# Fitting a minibinder to a Bet v I/major latex protein domain

A binder for this site had to deal with greasy side chains, exposed loop backbone and charged helical surfaces all at once. Burying the first is favorable, but covering the others costs hydration unless suitable polar partners are supplied. The target was a Bet v I/Major latex protein domain-containing protein from Lamiales, and the binder was a helical, 63-residue minibinder. Every structure and outcome described here was computed, not measured.

Target sequence: MAVTKFTQEIKVKVSSKRLFKAFGTDAHTVLPKILPNLVKSVDILQGDGGPGTIRQTNFAAGAPHTYLKHKIEHLDAAKHVAKYSLIEGAVLGDKIEKIYYDQKYEDTSDGGCIVKIAGEYHTKGNFQVPEEEIKAHKDEALQTIKRVEEILLAHPDICA

Starting binder: DPKADLSILFFMAGSSFRMRRLARKVKDDSEAEALLELLRENQGKSREEIEELMEEFFEERRR

Backbone model:
């Protein structure tokens, strides 16, 4: 078993509270609402939303895959910390066993926040995730977070 | 912006490295829209089937 690690920081103009709600505590109601062409539903399959919870995201028509599953490792609503593992998804298989994410949302003085992401690819054998795939992942995460930022800025009532 | 939509879709869906590499071959918004339509028409197929459809999509357009 090998581990490939990466970190990323993304500055956004929405508060940590709003972003933590959108991706964390309220994802099951918020994501289908703000990303209706991508997310059909988010289901809690096991658990109560705390550690050990299995959460399934179901994708709308046009997605290359119909679903993925995350395990919630840690969720701290007071500190806006979320830790998840991707345990089922098309990126997993013979080379990648799971992907772990440590996400922190920290307020900035201008009313926005910094999203601090520490990721870990847990790989089978001696497989090392190519740097180009890590860079692509970071670019995609940035685009996704910026899309959600844009929507939240346009709709102040969402995740207020 | 169809190219951004494609990127976000593949990220959110946890797509395979192969699919993500193929999606990065998209050259413009018109091609991104065509790929998104192909994916909509083939939702529910296996990872391998989608990967093959995407390979064929680019092979035909780069002929």

The binder's first helix lay between the target's loop around Pro64 and its helix bearing Glu140, Thr144 and Arg147. Its second helix faced target Val91 and Glu133, and later residues flanked the Pro64 loop. Each trial mutated the parent, meaning the best design so far.

## Trial 1: L9A+M19Q

L9A+M19Q greatly improved predicted affinity for the target. In the binder's first helix, Leu9 had rested against target Leu38, Ala63 and Pro64, whereas Ala9 only grazed that area. In the second helix, Gln19 hydrogen-bonded to target His65, which Met19 had merely touched. Binder Gln43 also gained a hydrogen bond to the backbone of target Phe59. Less bulk and a better polar match may both have helped the loop settle. This variant became the parent.

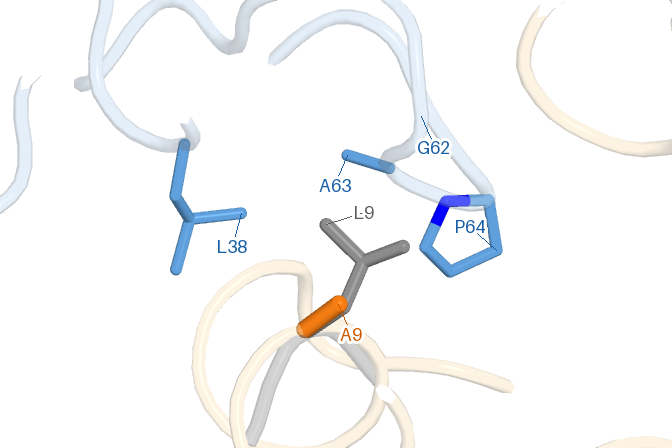
L9A is shown near target Leu38, Gly62, Ala63 and Pro64, with the old side chain gray, the new one orange and target residues blue. Throughout, dashed lines are the polar contacts of just the one model drawn; a bond that most other predictions lack is treated as absent in the text.

## Trial 2: S15D+L36F

With S15D+L36F introduced, predicted affinity fell sharply, and the binder could not be placed reliably. Its loop residue Ser15 had skimmed target Pro64, His65 and Val91, while Leu36 in its third helix had brushed Gly62. A charge or a rigid ring may have been hard to accommodate in these close quarters. The parent was kept.

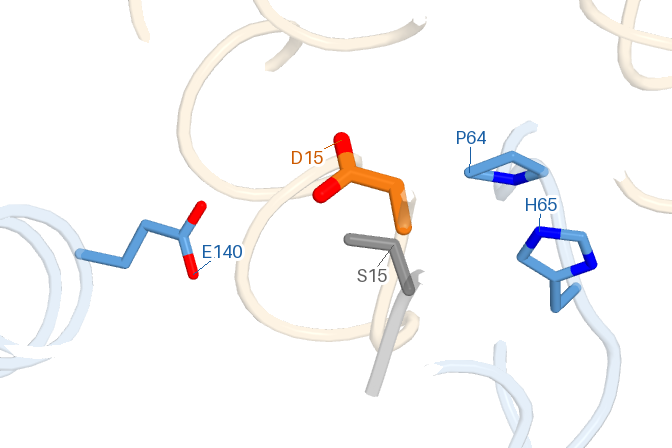
S15D is shown with target Pro64, His65 and Glu140.

## Trial 3: D5E+S7R

Under D5E+S7R, the modelled interface became stronger. In the binder's first helix, Glu5 gave up the salt bridge that Asp5 had made with target Arg147. Arg7, however, formed one with target Glu140, which the short Ser7 had hardly reached. Binder Arg24 also paired with Glu140, while binder Gln43 lost its hydrogen bonds to the target backbone. Positive charge plausibly suited this acidic patch, though neither mutation was tried alone. Both were carried forward.

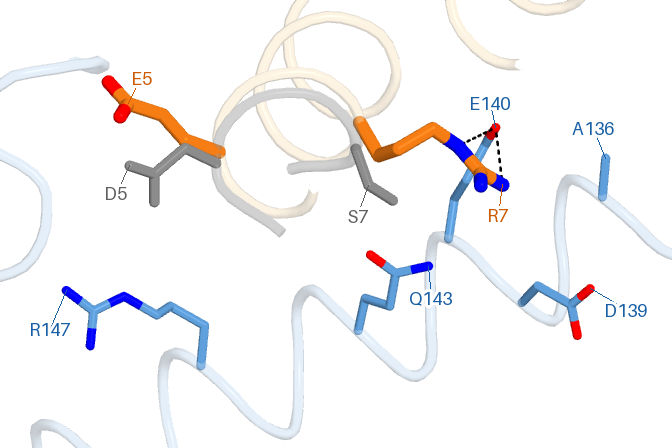
S7R and D5E are shown with target Asp139, Glu140, Gln143 and Arg147.

## Trial 4: R7Q+Q19R

R7Q+Q19R sent predicted binding far below the parent's and left no dependable binding mode. Binder Gln7 lacked the charge that had paired with target Glu140, and Arg19 put a long cation where glutamine had hydrogen-bonded to target His65. Either could have been responsible, and both were dropped.

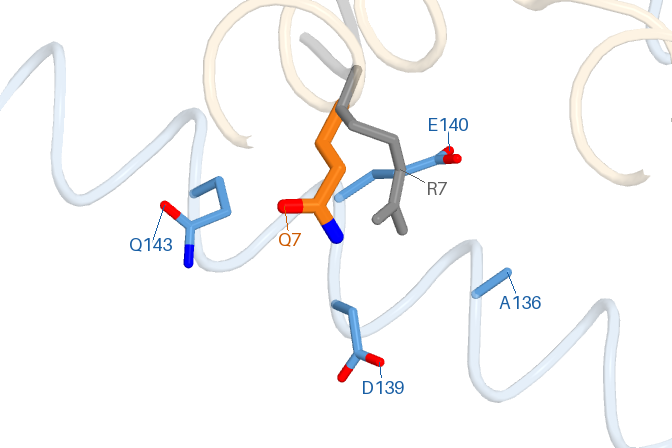
R7Q is shown with target Ala136, Asp139, Glu140 and Gln143.

## Trial 5: R7H+L39E

For R7H+L39E, the prediction was much worse binding. Binder His7, shorter than arginine and usually neutral, lost the salt bridge to target Glu140. Glu39, in the third helix, still met target Gly62 but left Pro64, as did binder Phe10 and Ala13. A carboxylate may have been a poor substitute for leucine beside this largely nonpolar loop. The parent stayed.

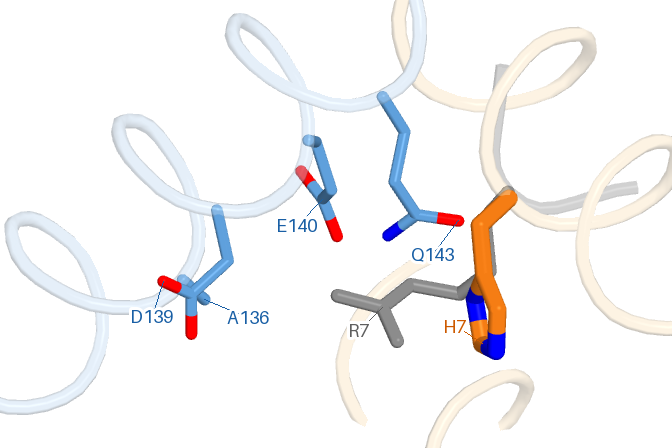
R7H is shown with target Ala136, Asp139, Glu140 and Gln143.

## Trial 6: S15A+Q43Y

S15A+Q43Y improved predicted affinity. Binder Ala15 remained in light contact with the target, much like serine. The bigger change was in the loop after the third helix: Gln43 had leaned only on target Ala61, but Tyr43 spread across Phe59, Ala60, Ala61 and Thr66 and hydrogen-bonded to the Phe59 backbone. A broad ring with a polar tip seemed well suited to exposed loop, even though binder Phe17 lost touch with target Tyr121 and Phe127. The pair entered the parent together.

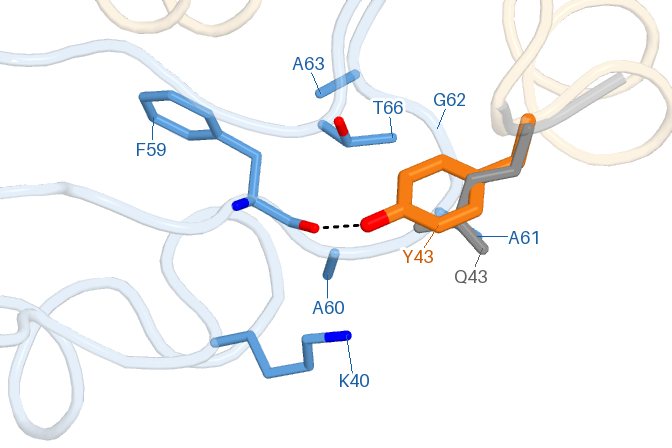
Q43Y is shown with target Phe59, Ala60, Ala61 and Thr66.

## Trial 7: S16G+Y43A

With S16G+Y43A, computed affinity dropped steeply. Binder Ala43 lost the tyrosine's packing and hydrogen bond, and only brushed target Gly62. Gly16 grazed target Ala90 and Val91 as serine had, but may have loosened the turn between the binder's first two helices. The lost ring was the visible damage, though not necessarily the whole cause. Neither mutation was kept.

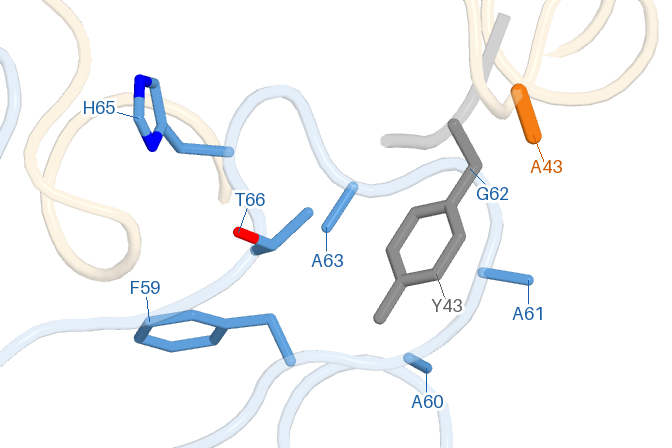
Y43A is shown with target Phe59, Ala60, Ala61, Gly62 and Thr66.

## Trial 8: M12T+A13W

Under M12T+A13W, the predicted interface became far weaker, with no trustworthy placement of the binder. At the end of its first helix, Met12 had reached target Leu38 and Thr144, and Ala13 had sat against Phe59 and Pro64. Threonine probably offered too little nonpolar reach, or tryptophan too much bulk, or both. The parent was retained.

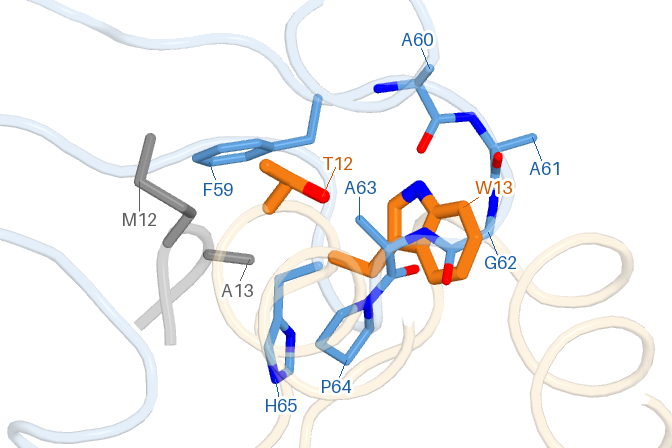
M12T and A13W are shown, with the variant laid onto the parent's pose, near target Phe59, Ala63 and Pro64.

## Trial 9: G14T+R21K

G14T+R21K put predicted binding well below the parent's. Gly14, in the binder's first turn, had made backbone-to-backbone hydrogen bonds with target Ala90 and Val91. Thr14 lost these and packed against target Phe59 and Leu68 instead, suggesting that a side chain disturbed the close backbone approach. In the second helix, Lys21 paired with target Glu132 instead of arginine's partner, Glu133. Binder Glu5 gained a salt bridge to target Arg147, but the variant was discarded.

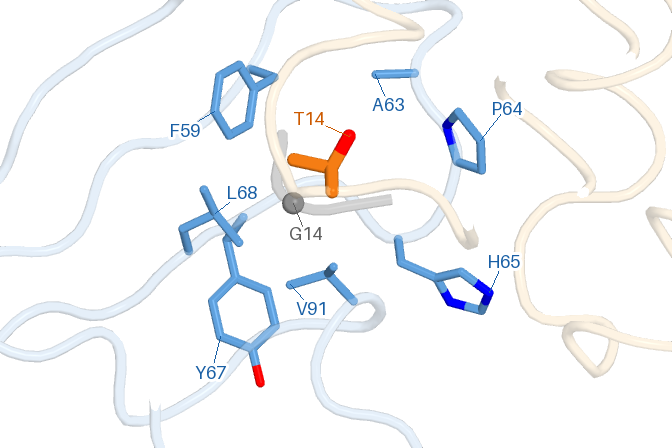
G14T is shown with target Phe59, His65, Leu68 and Val91.

## Trial 10: R7Y+R40A

R7Y+R40A was predicted to bind much less well, and its position on the target was uncertain. Binder Tyr7 could not supply a positive charge for target Glu140. In the third helix, alanine removed the long Arg40 side chain that had lain along target Ala61 and Gly62. The pair thus plausibly weakened both flanks of the interface, and was not adopted.

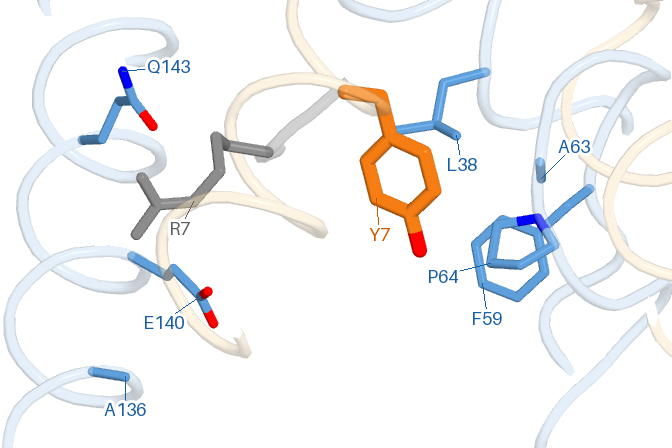
R7Y is shown, with the variant laid onto the parent's pose, near target Ala136, Glu140 and Gln143.

## Trial 11: F11R+A15V

F11R+A15V greatly weakened predicted affinity, and no convincing complex emerged. Phe11, in the binder's first helix, had nestled among target His137, Glu140, Ala141 and Thr144. Arginine might have looked attractive near a glutamate, but it replaced a flat nonpolar ring with a charge that is costly to bury. Branched Val15 may also have crowded the turn beside target Pro64, His65 and Val91. The parent stood.

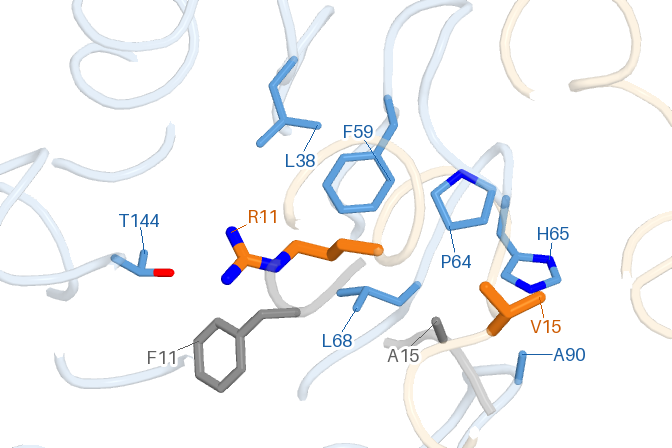
F11R and A15V are shown, with the variant laid onto the parent's pose, near target Pro64, His65, Ala90 and Thr144.

## Trial 12: R7K+L39H

With R7K+L39H introduced, predicted affinity held about steady. Binder Lys7 moved the salt bridge from target Glu140 to neighboring Asp139, while still lying against Glu140. His39 touched target Gly62, Ala63 and Pro64, where leucine had met only Gly62. Either long cation apparently could serve this acidic patch, but the extra contacts brought no clear gain, so the parent was unchanged.

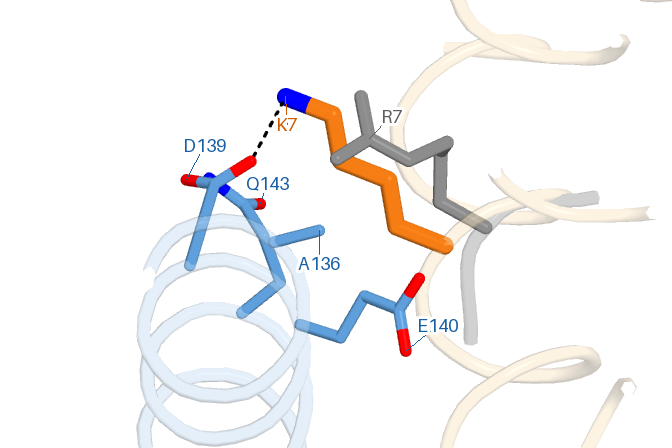
R7K is shown with target Ala136, Asp139, Glu140 and Gln143.

## Trial 13: L39A+Y43W

Under L39A+Y43W, the computed interface became weaker. Binder Ala39 still touched target Gly62, though with a smaller side chain. Trp43 covered tyrosine's footprint and added target Ala63, but lost the hydrogen bond to the Phe59 backbone. That bond may have mattered more than a larger ring, although the alanine could also have contributed. Both mutations were dropped.

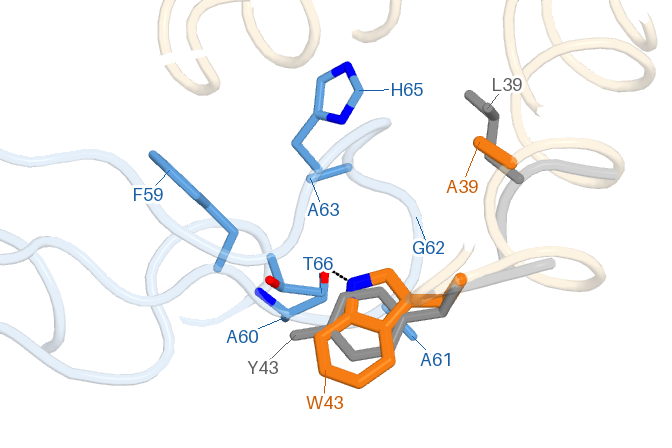
Y43W and L39A are shown with target Phe59, Ala60, Ala61, Gly62, Ala63 and Thr66.

## Trial 14: S16G+L39E

S16G+L39E took predicted binding far below the parent's. Binder Gly16 again stayed loosely beside target Ala90 and Val91, while Glu39 shifted from target Gly62 to Pro64. Binder Tyr43 stopped packing against target Phe59, and Gln19 against His65, suggesting a looser hold on the loop. Each mutation had already appeared in a poor variant, so the blame could not be divided. The parent remained.

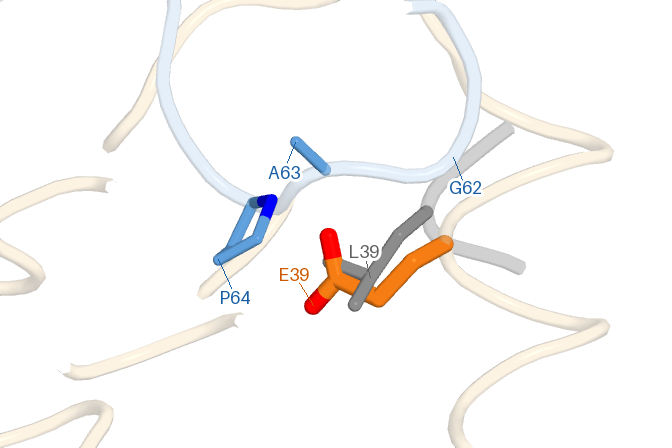
L39E is shown with target Gly62, Ala63 and Pro64.

## Trial 15: F11H+M12R

For F11H+M12R, the forecast was much poorer binding, with no well-defined docking position. Binder His11 kept a ring but made it smaller and more polar against target Ala141 and Thr144. Arg12 brought charge to where methionine had met target Leu38 and Thr144. As in trials 8 and 11, this stretch seemed to need nonpolar side chains. The variant was set aside.

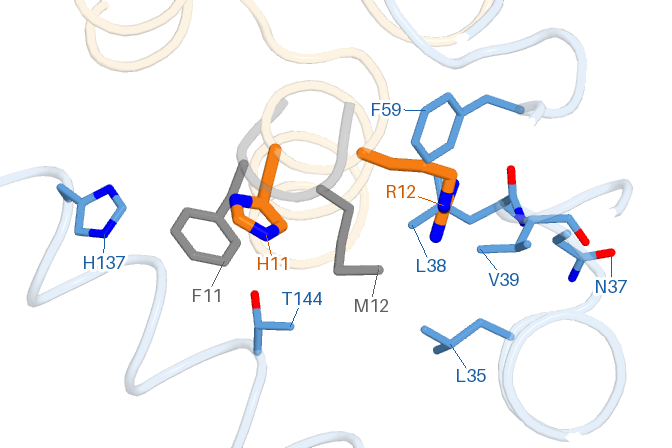
M12R and F11H are shown, with the variant laid onto the parent's pose, near target Leu38, His137 and Thr144.

## Trial 16: R24E+R47K

R24E+R47K left predicted affinity essentially as it was. In the binder's fourth helix, Lys47 preserved arginine's packing against target His65 and Ala90. In the second helix, Glu24 gave up salt bridges to target Glu132 and Glu133 and put a negative charge near Glu132. The contacts did not explain why this cost so little, though surrounding water may have screened the charges. The parent was kept.

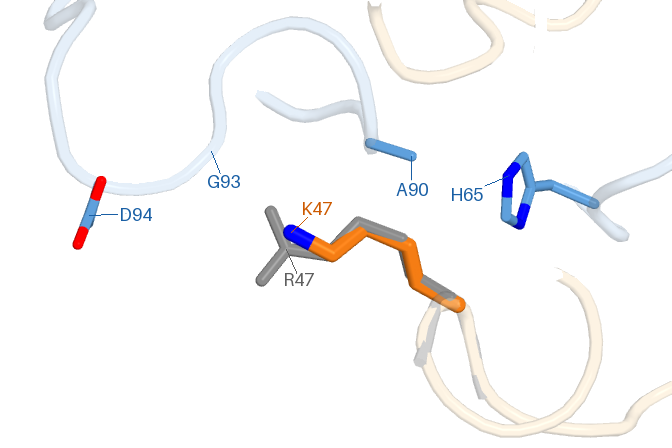
R47K is shown with target His65, Ala90, Gly93 and Asp94.

## Trial 17: R7H+F17D

With R7H+F17D, predicted affinity fell. Binder His7 again failed to pair with target Glu140. In the second helix, Phe17 had covered the nonpolar patch of target Val91, Ile96 and Val129; Asp17 abandoned it and sat close to the like-charged Glu133. Both changes looked unfavorable, yet the decline was milder than in trial 5. Neither was carried forward.

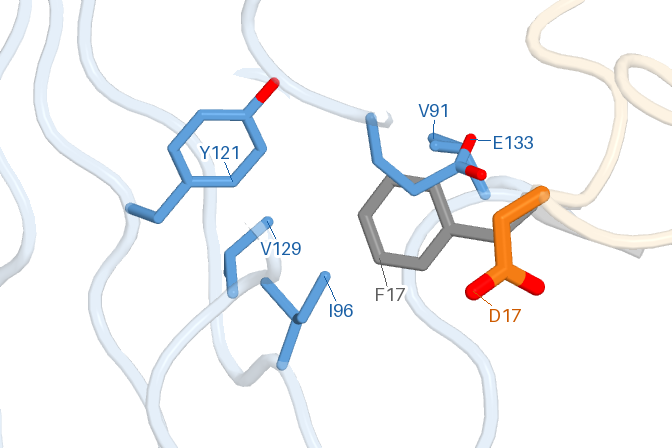
F17D is shown with target Val91, Ile96, Val129 and Glu133.

## Trial 18: A4Y+R40Y

Under A4Y+R40Y, the modelled interface became much weaker. Near the start of the binder's first helix, Tyr4 packed against target Gln143, which alanine had only grazed, but binder Arg7 lost its salt bridge to target Glu140. Tyr40 kept contact with target Ala61 and lost Gly62. Either ring may have nudged the binder out of alignment. The parent stayed.

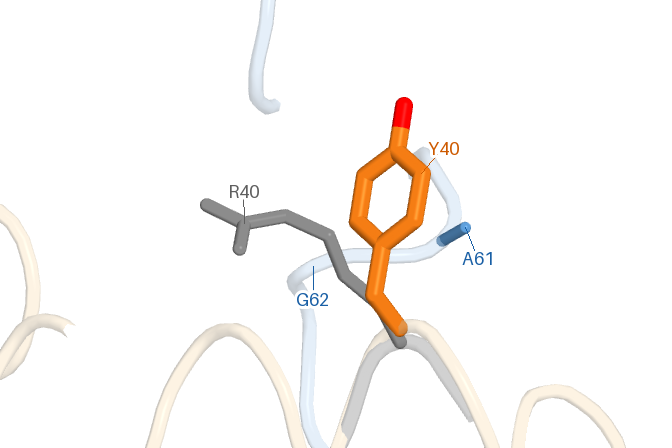
R40Y is shown with target Ala61 and Gly62.

## What the predictions favor at this site

The best design overall came from trial 6 and carried D5E+S7R+L9A+S15A+M19Q+Q43Y. It was predicted to bind far better than the starting design, with a confidently modelled interface.

Final binder: DPKAELRIAFFMAGASFRQRRLARKVKDDSEAEALLELLRENYGKSREEIEELMEEFFEERRR

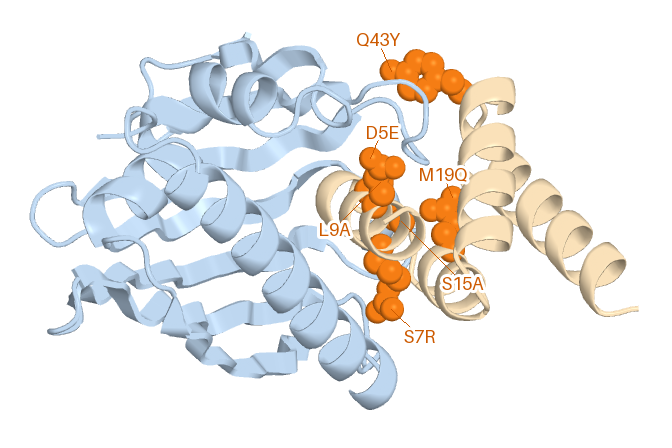
The whole final complex is shown with the target pale blue, the binder pale orange and side chains that differ from the start as orange spheres.

Because mutations came in pairs, preferences at single positions remain inferences. The predictions favor a nonpolar center, with binder Ile8, Phe11 and Met12 around target Thr144, Phe10 against Pro64, and Phe17 over Val91, Ile96 and Val129. They favor small residues nearby: alanine at binder positions 9, 13 and 15, and Gly14 for backbone pairing with target Ala90 and Val91.

Around this center, the models favor arginine or lysine at binder position 7 for target Glu140 or Asp139. Binder Arg20 and Arg21 also paired with target glutamates, while the salt bridges from positions 5 and 24 appeared dispensable. Along the target's Phe59 to Thr66 stretch, the preferred binder residues were Gln19 for His65, leucine or histidine at 39, Arg40, and Tyr43 with its backbone hydrogen bond. The predictions argue against charged or polar replacements at binder positions 11, 12 and 17, bulk at 13 to 15, glycine at 16, acids at 15 or 39, and removing the charge at 7 or the tyrosine at 43.